The target was a LysR-type helix-turn-helix domain protein from a Clostridiales bacterium, and the sequence used may be only one domain of it. The binding site was a mostly helical surface that mixed charged and hydrophobic side chains, flanked by loops that included the N-terminal stretch.

Target sequence: MYTKVRVTLRNDDCEHEGHGFGRGIELLLAGVERHGSLNRAAKEMGMAYSKAWRIIKQAEEEFHIELLSRDGPHGSTLTEEGRVLFGRYVEMLHAAEQGALAVFDKYYKDIR

The binder was a nanobody (VHH) of 120 residues, numbered sequentially along the chain.

Starting sequence: QVQLVESGGGLVQAGGSLRLSCAASGSIFNLYRMGWYRQAPGKQREVVATSVGNLFTKYADSVKGRFTISRDNDKNTVDLQMNNLKPEDTADYYCRAEEVLNIDSSYIYWGQGTQVTVSS

Co-folded model of the target and the binder:
């Protein structure tokens, strides 16, 4: 038995349902940092490049920021705003995981 | 299937140093978030240090400046260098890994733990 947590950031100003900033974007941005390429990040996740691009674009529109910038003809890098939002998301997800684990351990730490 | 094995624990005098190592049985490249956690007797398990890919390292306030987490993709290890150890650092230390399965799911692995005792 184990616990699993999802955290999604949403912008209150969004007029319609968006998808926010969640696990998928976190993984894509981490992949861009490792590979310098959104295409390679998407491939690592088993995701089509067009879907990865749309996910990033939708988050950029929801939060009114740029997450990626083009780095020459062959790559991408995180923007300064993208790095900040990524870091804050990772911190929030970690805190949520720790909170869930604490409650889980209170009731289930002795169960296999 | 990933197994995590910690090593490097032991008894050390206050002010001393230890290096913990966590070896993974699979490729560490697929292990997105790696971390070291600890649990002292009678206390809740707490985060000590985490590494997210190669982007971020994060430390508990109580260990900042003394502990350093590092990943070695060639050896499939995540190490915790612990310097200037204090009696308050006495705990069982656990390696934790997250393997990404897809965009919405991952799997969490824990090691068996290694004991660190810091004598005053």
């Amino acid at each position: 038995m184990y616990t699993k947590v999802r955290v999604t950031l949403r912008n209150d100003d969004c007029e319609h349902e968006g998808h926010g900033f969640g696990r998928g974007i976190e993984l894509l941005l981490a992949g861009v940092e490792r590979h310098g390429s959104l295409n390679r990040a998407a491939k690592e996740m088993g995701m089509a490049y067009s879907k990865a691009w749309r996910i990033i674009k939708q988050a950029e529109e929801e939060f009114h920021i740029e997450l990626l910038s083009r780095d020459g003809p062959h790559g991408s890098t995180l923007t300064e705003e993208g790095r900040v939002l990524f870091g804050r998301y990772v911190e929030m997800l970690h805190a949520a995981e720790q909170g869930a684990l604490a409650v889980f351990d209170k009731y289930y730490k002795d169960i296999r | 299937q990933v197994q995590l094995v910690e090593s490097g624990g032991g008894l050390v005098q206050a002010g001393g140093s230890l290096r913990l190592s966590c070896a993974a049985s699979g490729s560490i490249f697929n292990l997105y978030r790696m971390g070291w956690y600890r649990q002292a007797p009678g206390k809740q398990r707490e985060v000590v240090a985490t590494s997210v890919g190669n982007l971020f390292t994060k430390y508990a306030d109580s260990v900042k400046g003394r502990f350093t987490i590092s990943r070695d993709n060639d050896k499939n290890t995540v190490d915790l260098q612990m310097n200037n150890l204090k009696p308050e650092d006495t705990a069982d230390y656990y390696c934790r890994a997250e393997e990404v399965l897809n965009i919405d799911s991952s799997y969490i692995y824990w090691g068996q733990g290694t004991q660190v005792t810091v004598s005053s």

All structures and binding effects here were computed, so however plausible they look, none has been measured. Each design was made from the current lead, initially the starting nanobody, and compared with it.

## Design 1: N102→T

N102→T was expected to hurt binding severely. This CDR3 asparagine had only grazed target L27, yet with threonine the nanobody could no longer be placed reliably. So small a contact did not explain the loss, and the starting nanobody remained the lead.

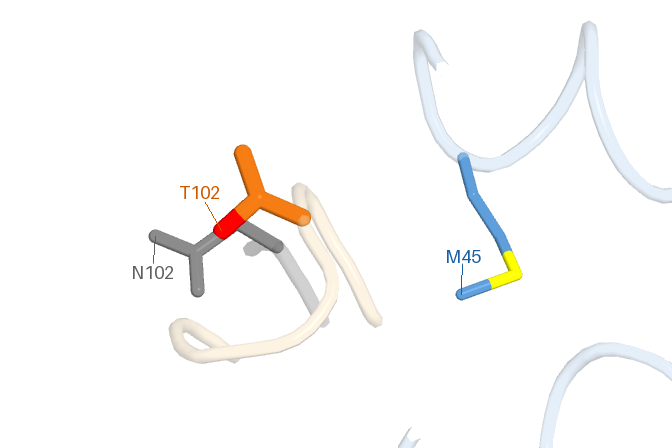
N102→T near target M45, with the old side chain in gray, the new one in orange and target residues in blue. These views use one predicted model apiece and draw its polar contacts as dashes; only those that persist from model to model count as bonds in the text.

## Design 2: I103→Q

The substitution I103→Q, also in CDR3, was expected to hurt. Isoleucine had rested against target G24, M45 and M47, whereas glutamine gave no dependable model of the complex. A polar amide probably suited this methionine-lined patch poorly.

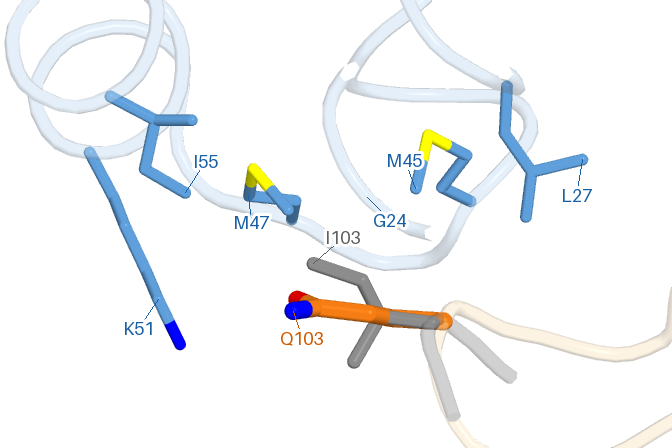
I103→Q with target G24, L27, M45 and M47.

## Design 3: Y32→I + F56→R

Together, Y32→I + F56→R were expected to hurt badly. In CDR1, Y32 had hydrogen-bonded to target E26 and lain against L27 and A30, while F56 in CDR2 had covered target F86 and G87. The variant's placement was uncertain. Removing a hydrogen-bond donor and putting a charge on a nonpolar surface were both plausible causes.

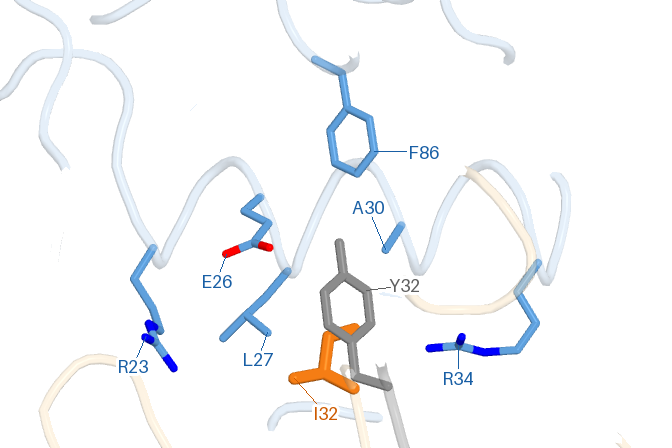
Y32→I with target E26, L27 and A30.

## Design 4: L55→I + R96→I

L55→I + R96→I was expected to do great harm. CDR2 residue L55 had leaned on target E33 and F86, and R96 in CDR3 had formed a salt bridge with target E97. No convincing complex emerged. Isoleucine could not replace that charge pair, although the altered shape at position 55 may also have mattered.

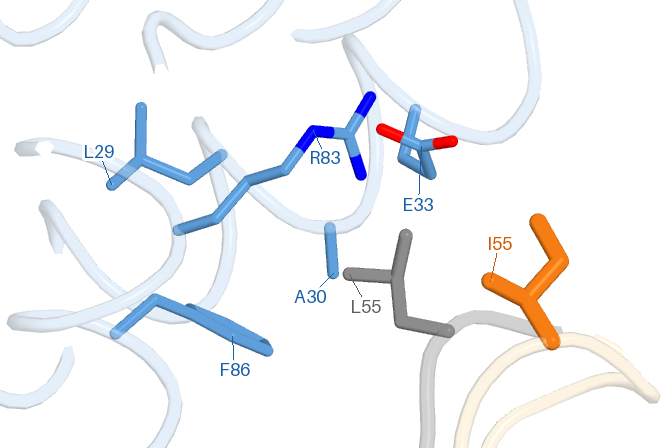
L55→I, laid onto the earlier design's pose, with target E33 and F86.

## Design 5: I103→L

Leucine in place of isoleucine, I103→L, was expected to hurt. The original fit against target G24, M45 and M47 gave way to an uncertain binding mode. Since the two side chains are isomers, the patch appeared sensitive to shape as well as hydrophobicity.

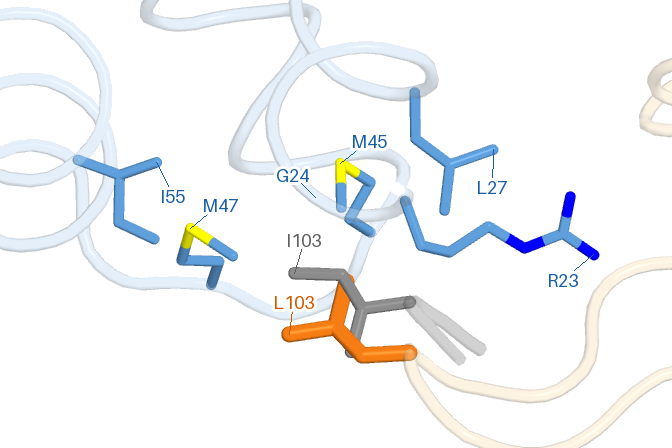
I103→L with target G24, M45 and M47.

## Design 6: R96→G + Y107→E

With R96→G + Y107→E in CDR3, binding was expected to suffer heavily. Glycine removed the side chain that had paired with target E97, and glutamate replaced a tyrosine that had just brushed target Y2. The nanobody again lacked a trustworthy placement. The salt bridge was the more obvious casualty, but the two effects could not be separated.

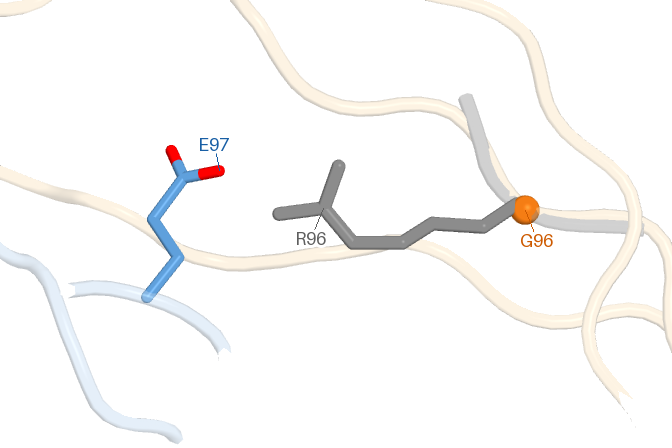
R96→G, laid onto the earlier design's pose, with target E97.

## Design 7: F56→I + E98→H

F56→I + E98→H was expected to hurt a great deal. The binder gave up both the ring that had sat on target F86 and G87 and the CDR3 carboxylate that had paired with target R23. E98 had also been close to the like charge of target E97, but any relief from removing it did not preserve a well-defined complex.

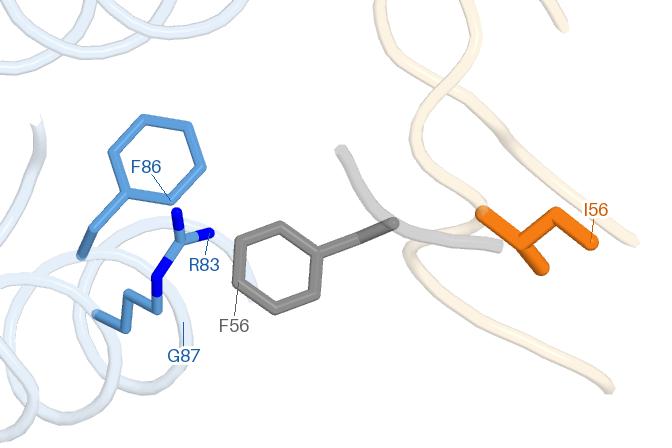
F56→I, laid onto the earlier design's pose, with target R83, F86 and G87.

## Design 8: R33→Y

R33→Y in CDR1 was expected to help, and it became the current lead. Arginine had made salt bridges with target E26 and E97 and touched L93. Tyrosine instead lay against target E26 and L27.

Elsewhere, binder Y37 gained a hydrogen bond to target E97, and binder T50 gained one to H94, which V47 in the framework no longer touched. The benefit may have come from this wider resettling more than from the ring itself.

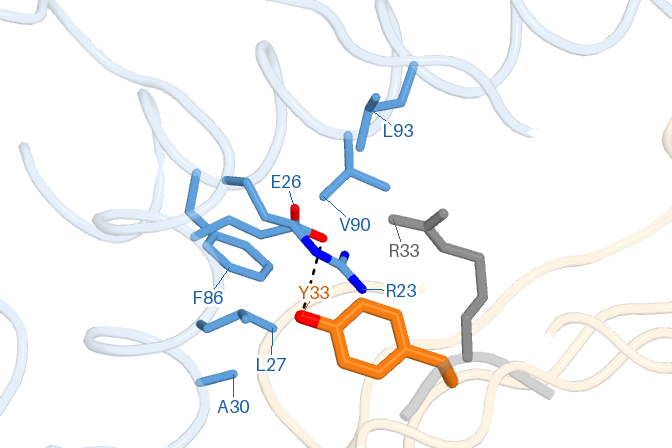
R33→Y with target E26, L27 and L93.

## Design 9: F56→G + N102→Y

The pair F56→G + N102→Y was expected to hurt. In the current lead, F56 had spread across target F86, G87, V90, E91 and H94, and glycine held on to none of them. Tyrosine at 102 only skimmed target M45, much as asparagine had.

The binder also lost the T50 hydrogen bond to H94, the K58 salt bridge to E91 and a backbone hydrogen bond from I103 to M45. New packing by its V47 and K58 evidently did not compensate.

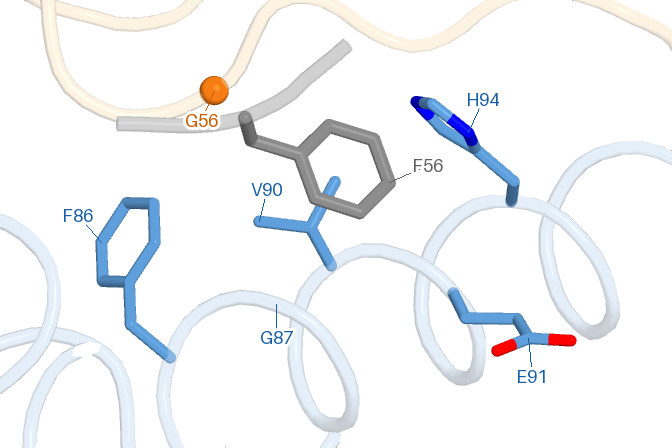
F56→G with target F86, G87, V90, E91 and H94.

## Design 10: E98→G + I103→A

Trimming CDR3 with E98→G + I103→A was expected to be very damaging. Glycine abolished the salt bridge to target R23. Isoleucine had fitted against target G24 and M47 and bonded through its backbone to M45, while alanine made only glancing contacts. Either loss could have loosened the loop's hold.

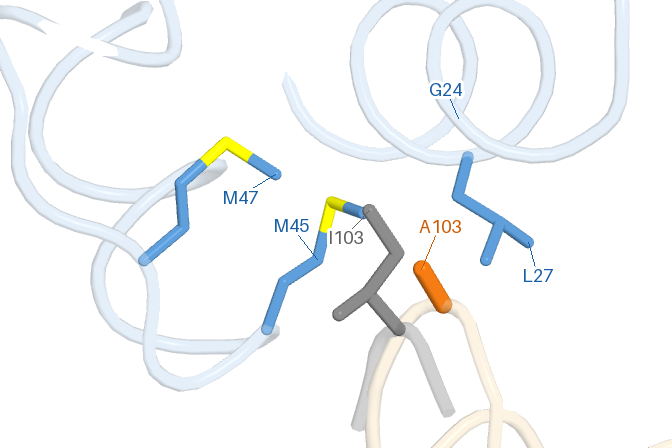
I103→A with target G24, L27, M45 and M47.

## Design 11: Y32→H + L55→T

Y32→H + L55→T was expected to help, and both substitutions were carried forward. Y32 had by then been resting on target A30 and R34, whereas histidine hydrogen-bonded to E26 and packed against E26 and L27. Threonine gave up leucine's broad contact with target A30, L78, R83 and F86, but hydrogen-bonded to E33 through both its side chain and its backbone.

Framework residue V47 also settled onto target H94, E97 and Q98, though binder W110 left L101. Each new side chain offered a polar partner to a target glutamate, a plausible source of the gain, but neither was tested alone.

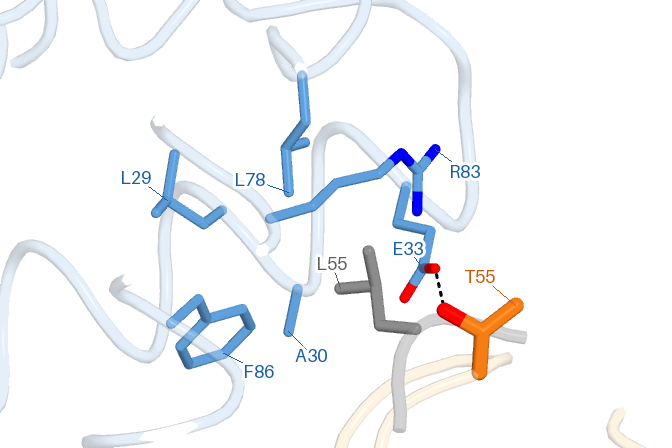
L55→T with target A30, E33, L78, R83 and F86.

## Design 12: I108→T

On its own, I108→T was expected to hurt sharply. This CDR3 isoleucine had lain against target Y2 and K4, and threonine kept only Y2. Farther away, binder N54 lost its hold on target E33 and binder V47 slipped off E97. A hydroxyl was probably a poor match for the ring of Y2 and the aliphatic stem of K4.

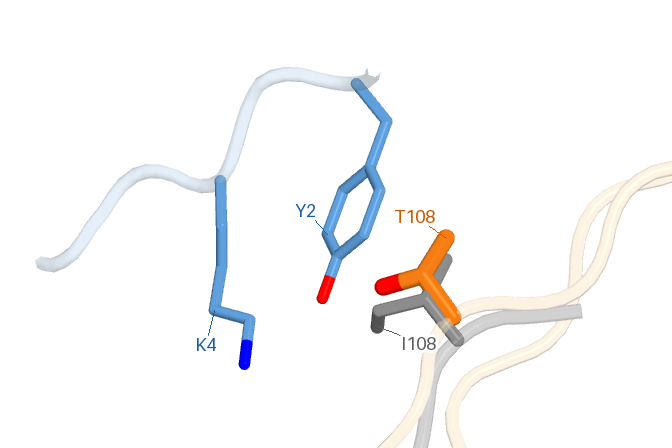
I108→T with target Y2 and K4.

## Design 13: G53→M + F56→Y

Two CDR2 substitutions, G53→M + F56→Y, were expected to hurt severely. G53 had sat at the edge of contact with target A30 and E33, and F56 had nestled among E33, L78, R83, F86, G87 and V90. The variant could not be positioned with any certainty. Both changes added bulk, so crowding was a reasonable guess, as was the loss of glycine's backbone freedom.

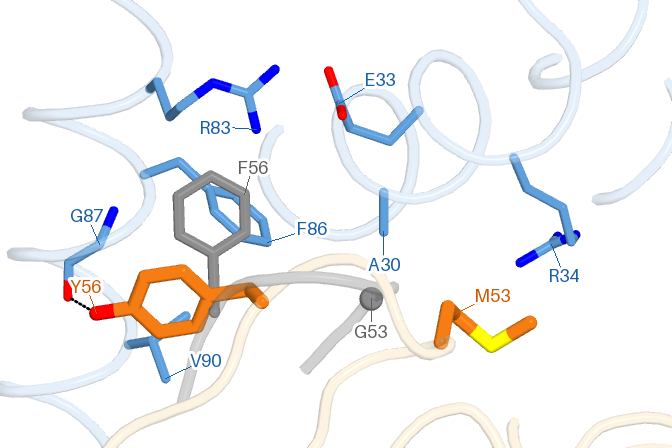
G53→M + F56→Y with target A30, E33, R83, F86, G87 and V90.

## Design 14: E98→Q

E98→Q was expected to hurt greatly. Glutamate had formed a salt bridge with target R23, despite lying near the like charge of E26, and glutamine found no lasting partner. Framework residue R45 also lost its contacts with target Q98 and D105.

Because glutamine is nearly the same size, the negative charge was probably what mattered. That fitted the earlier results with histidine and glycine at this position.

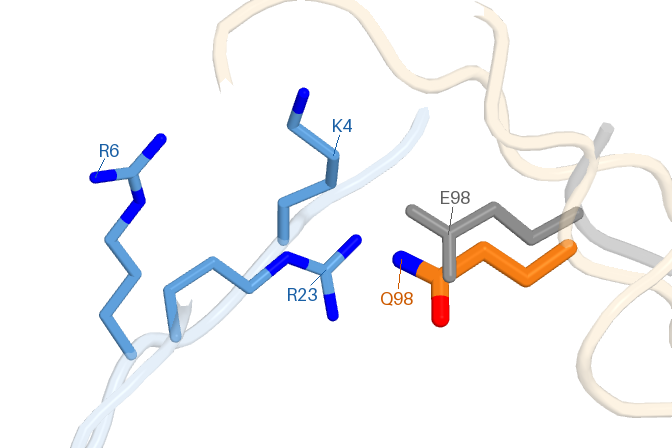
E98→Q with target K4, R6 and R23.

## Design 15: Y33→R

The reversion Y33→R was expected to help, giving a new lead. By this stage tyrosine made only a faint contact with target E97. Arginine formed a salt bridge with target E26, hydrogen-bonded to the backbone of V5 and lay against L93, which apparently outweighed its closeness to the positive R23.

This reversed the preference seen in design 8. The binder had since acquired H32 and T55, so the better residue at 33 seemed to depend on its surroundings.

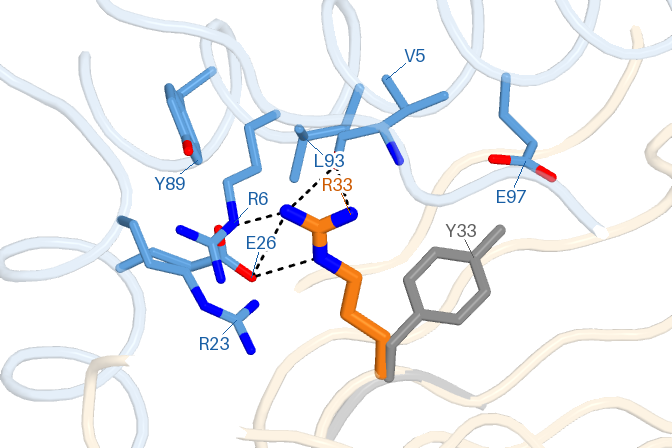
Y33→R with target V5, R23, E26, L93 and E97.

## Design 16: V52→I + F56→L

Though conservative, V52→I + F56→L in CDR2 was expected to do serious harm. Valine had touched target F86 and V90, but isoleucine reached only V90. Phenylalanine had spanned target E33, L78, R83, F86 and G87, but leucine kept only F86.

Binder N54 and T55 lost their backbone hydrogen bonds to E33, and binder R33 let go of V5 while gaining a salt bridge to E97. The original pair probably seated the whole loop better.

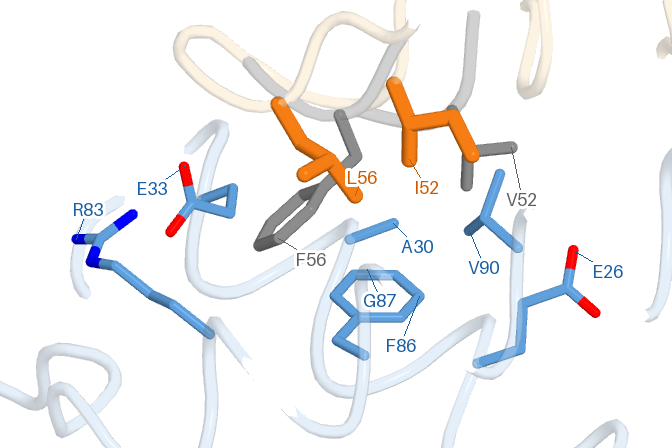
V52→I + F56→L with target E33, R83, F86, G87 and V90.

## Design 17: K58→V + I103→M

K58→V + I103→M was expected to help, and it took over as the current lead. In CDR2, valine gave up lysine's salt bridge with target E91 but kept the packing on E91 and H94 and added V90. Methionine kept isoleucine's contacts with target G24, M45 and M47, lost L27 and made a backbone hydrogen bond to M45.

Binder N30 also picked up target E44, and N54 bonded to the backbone of E33. This design alone could not show which substitution was responsible.

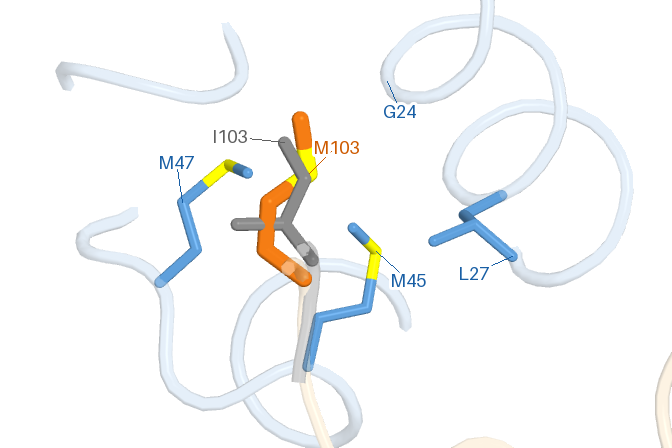
I103→M with target G24, L27, M45 and M47.

## Design 18: I108→V

I108→V was expected to make little difference, so the lead kept isoleucine. Valine held both target Y2 and K4, although binder Y37 lost its hydrogen bond to E97. Valine and threonine are similar in shape, so the contrast with design 12 suggested that this position needed nonpolar character more than size.

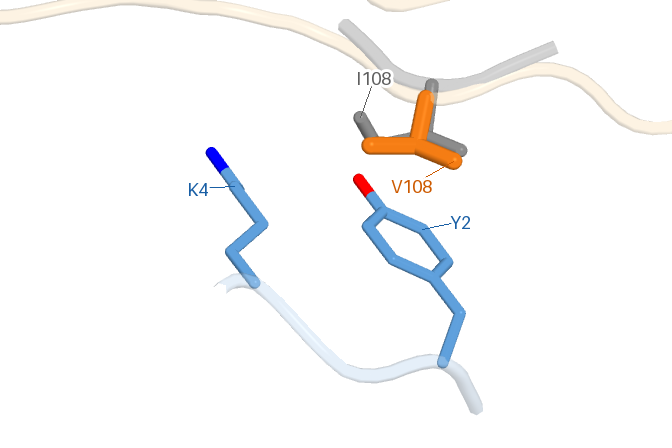
I108→V with target Y2 and K4.

## Design 19: M103→I

Going back with M103→I was expected neither to help nor to hurt, and methionine stayed. Isoleucine kept the backbone hydrogen bond to target M45 and the contact with M47, while packing less on G24 and M45. With the two residues roughly interchangeable here, the gain in design 17 probably came mainly from K58→V.

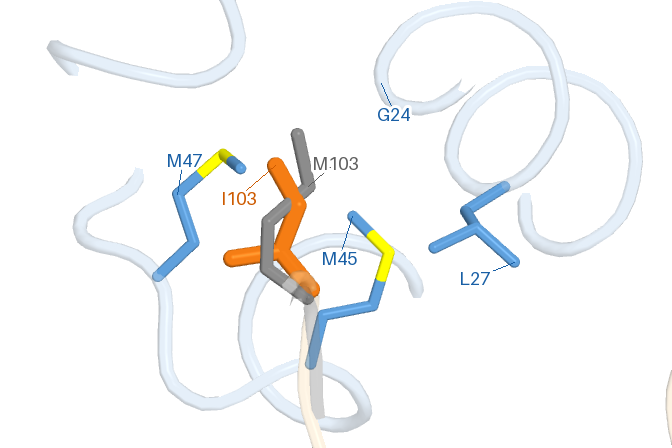
M103→I with target G24, L27, M45 and M47.

## The final design

Design 17 was the best overall, differing from the start by Y32→H + L55→T + K58→V + I103→M. It was expected to bind far better than the starting nanobody, and its modelled interface was well defined.

Final sequence: QVQLVESGGGLVQAGGSLRLSCAASGSIFNLHRMGWYRQAPGKQREVVATSVGNTFTVYADSVKGRFTISRDNDKNTVDLQMNNLKPEDTADYYCRAEEVLNMDSSYIYWGQGTQVTVSS

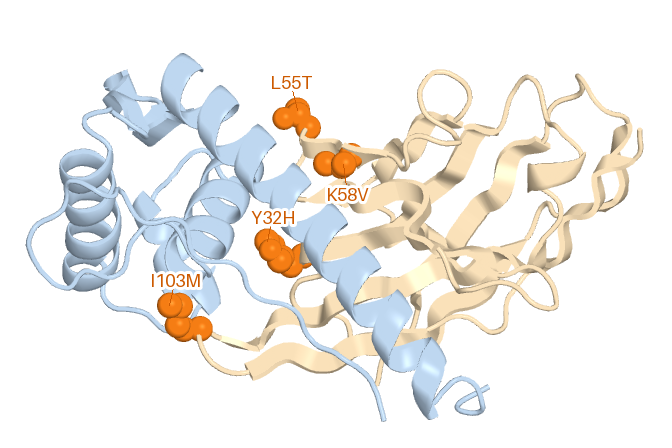
The whole final complex, with the target in pale blue, the binder in pale orange and the side chains that differ from the start as orange spheres.

## What the predictions favored

In CDR3, the predictions favored a negative charge at binder position 98 facing target R23, where even glutamine was costly. They preferred methionine or isoleucine at 103 against target M45 and M47, and isoleucine or valine at 108 against Y2 and K4. Glutamine or leucine at 103, and threonine at 102 or 108, were changes to avoid. Binder R96 opposite target E97 also looked worth keeping, though it was only replaced in pairs.

In CDR2, they favored phenylalanine at 56 over target F86 and G87, with V52 and G53 left intact. Every design that replaced F56 fared worse, but each carried a second substitution. Packing valine at 58 against target V90, E91 and H94 appeared preferable to keeping lysine's salt bridge.

The target's E26 and E33 were best met by hydrogen-bond donors, namely binder H32 and R33 for the first and T55 for the second. Arginine was preferred at 33 only once H32 and T55 were present. Framework residues Y37, R45 and V47, never varied, completed the modelled interface along the target helix from H94 to D105.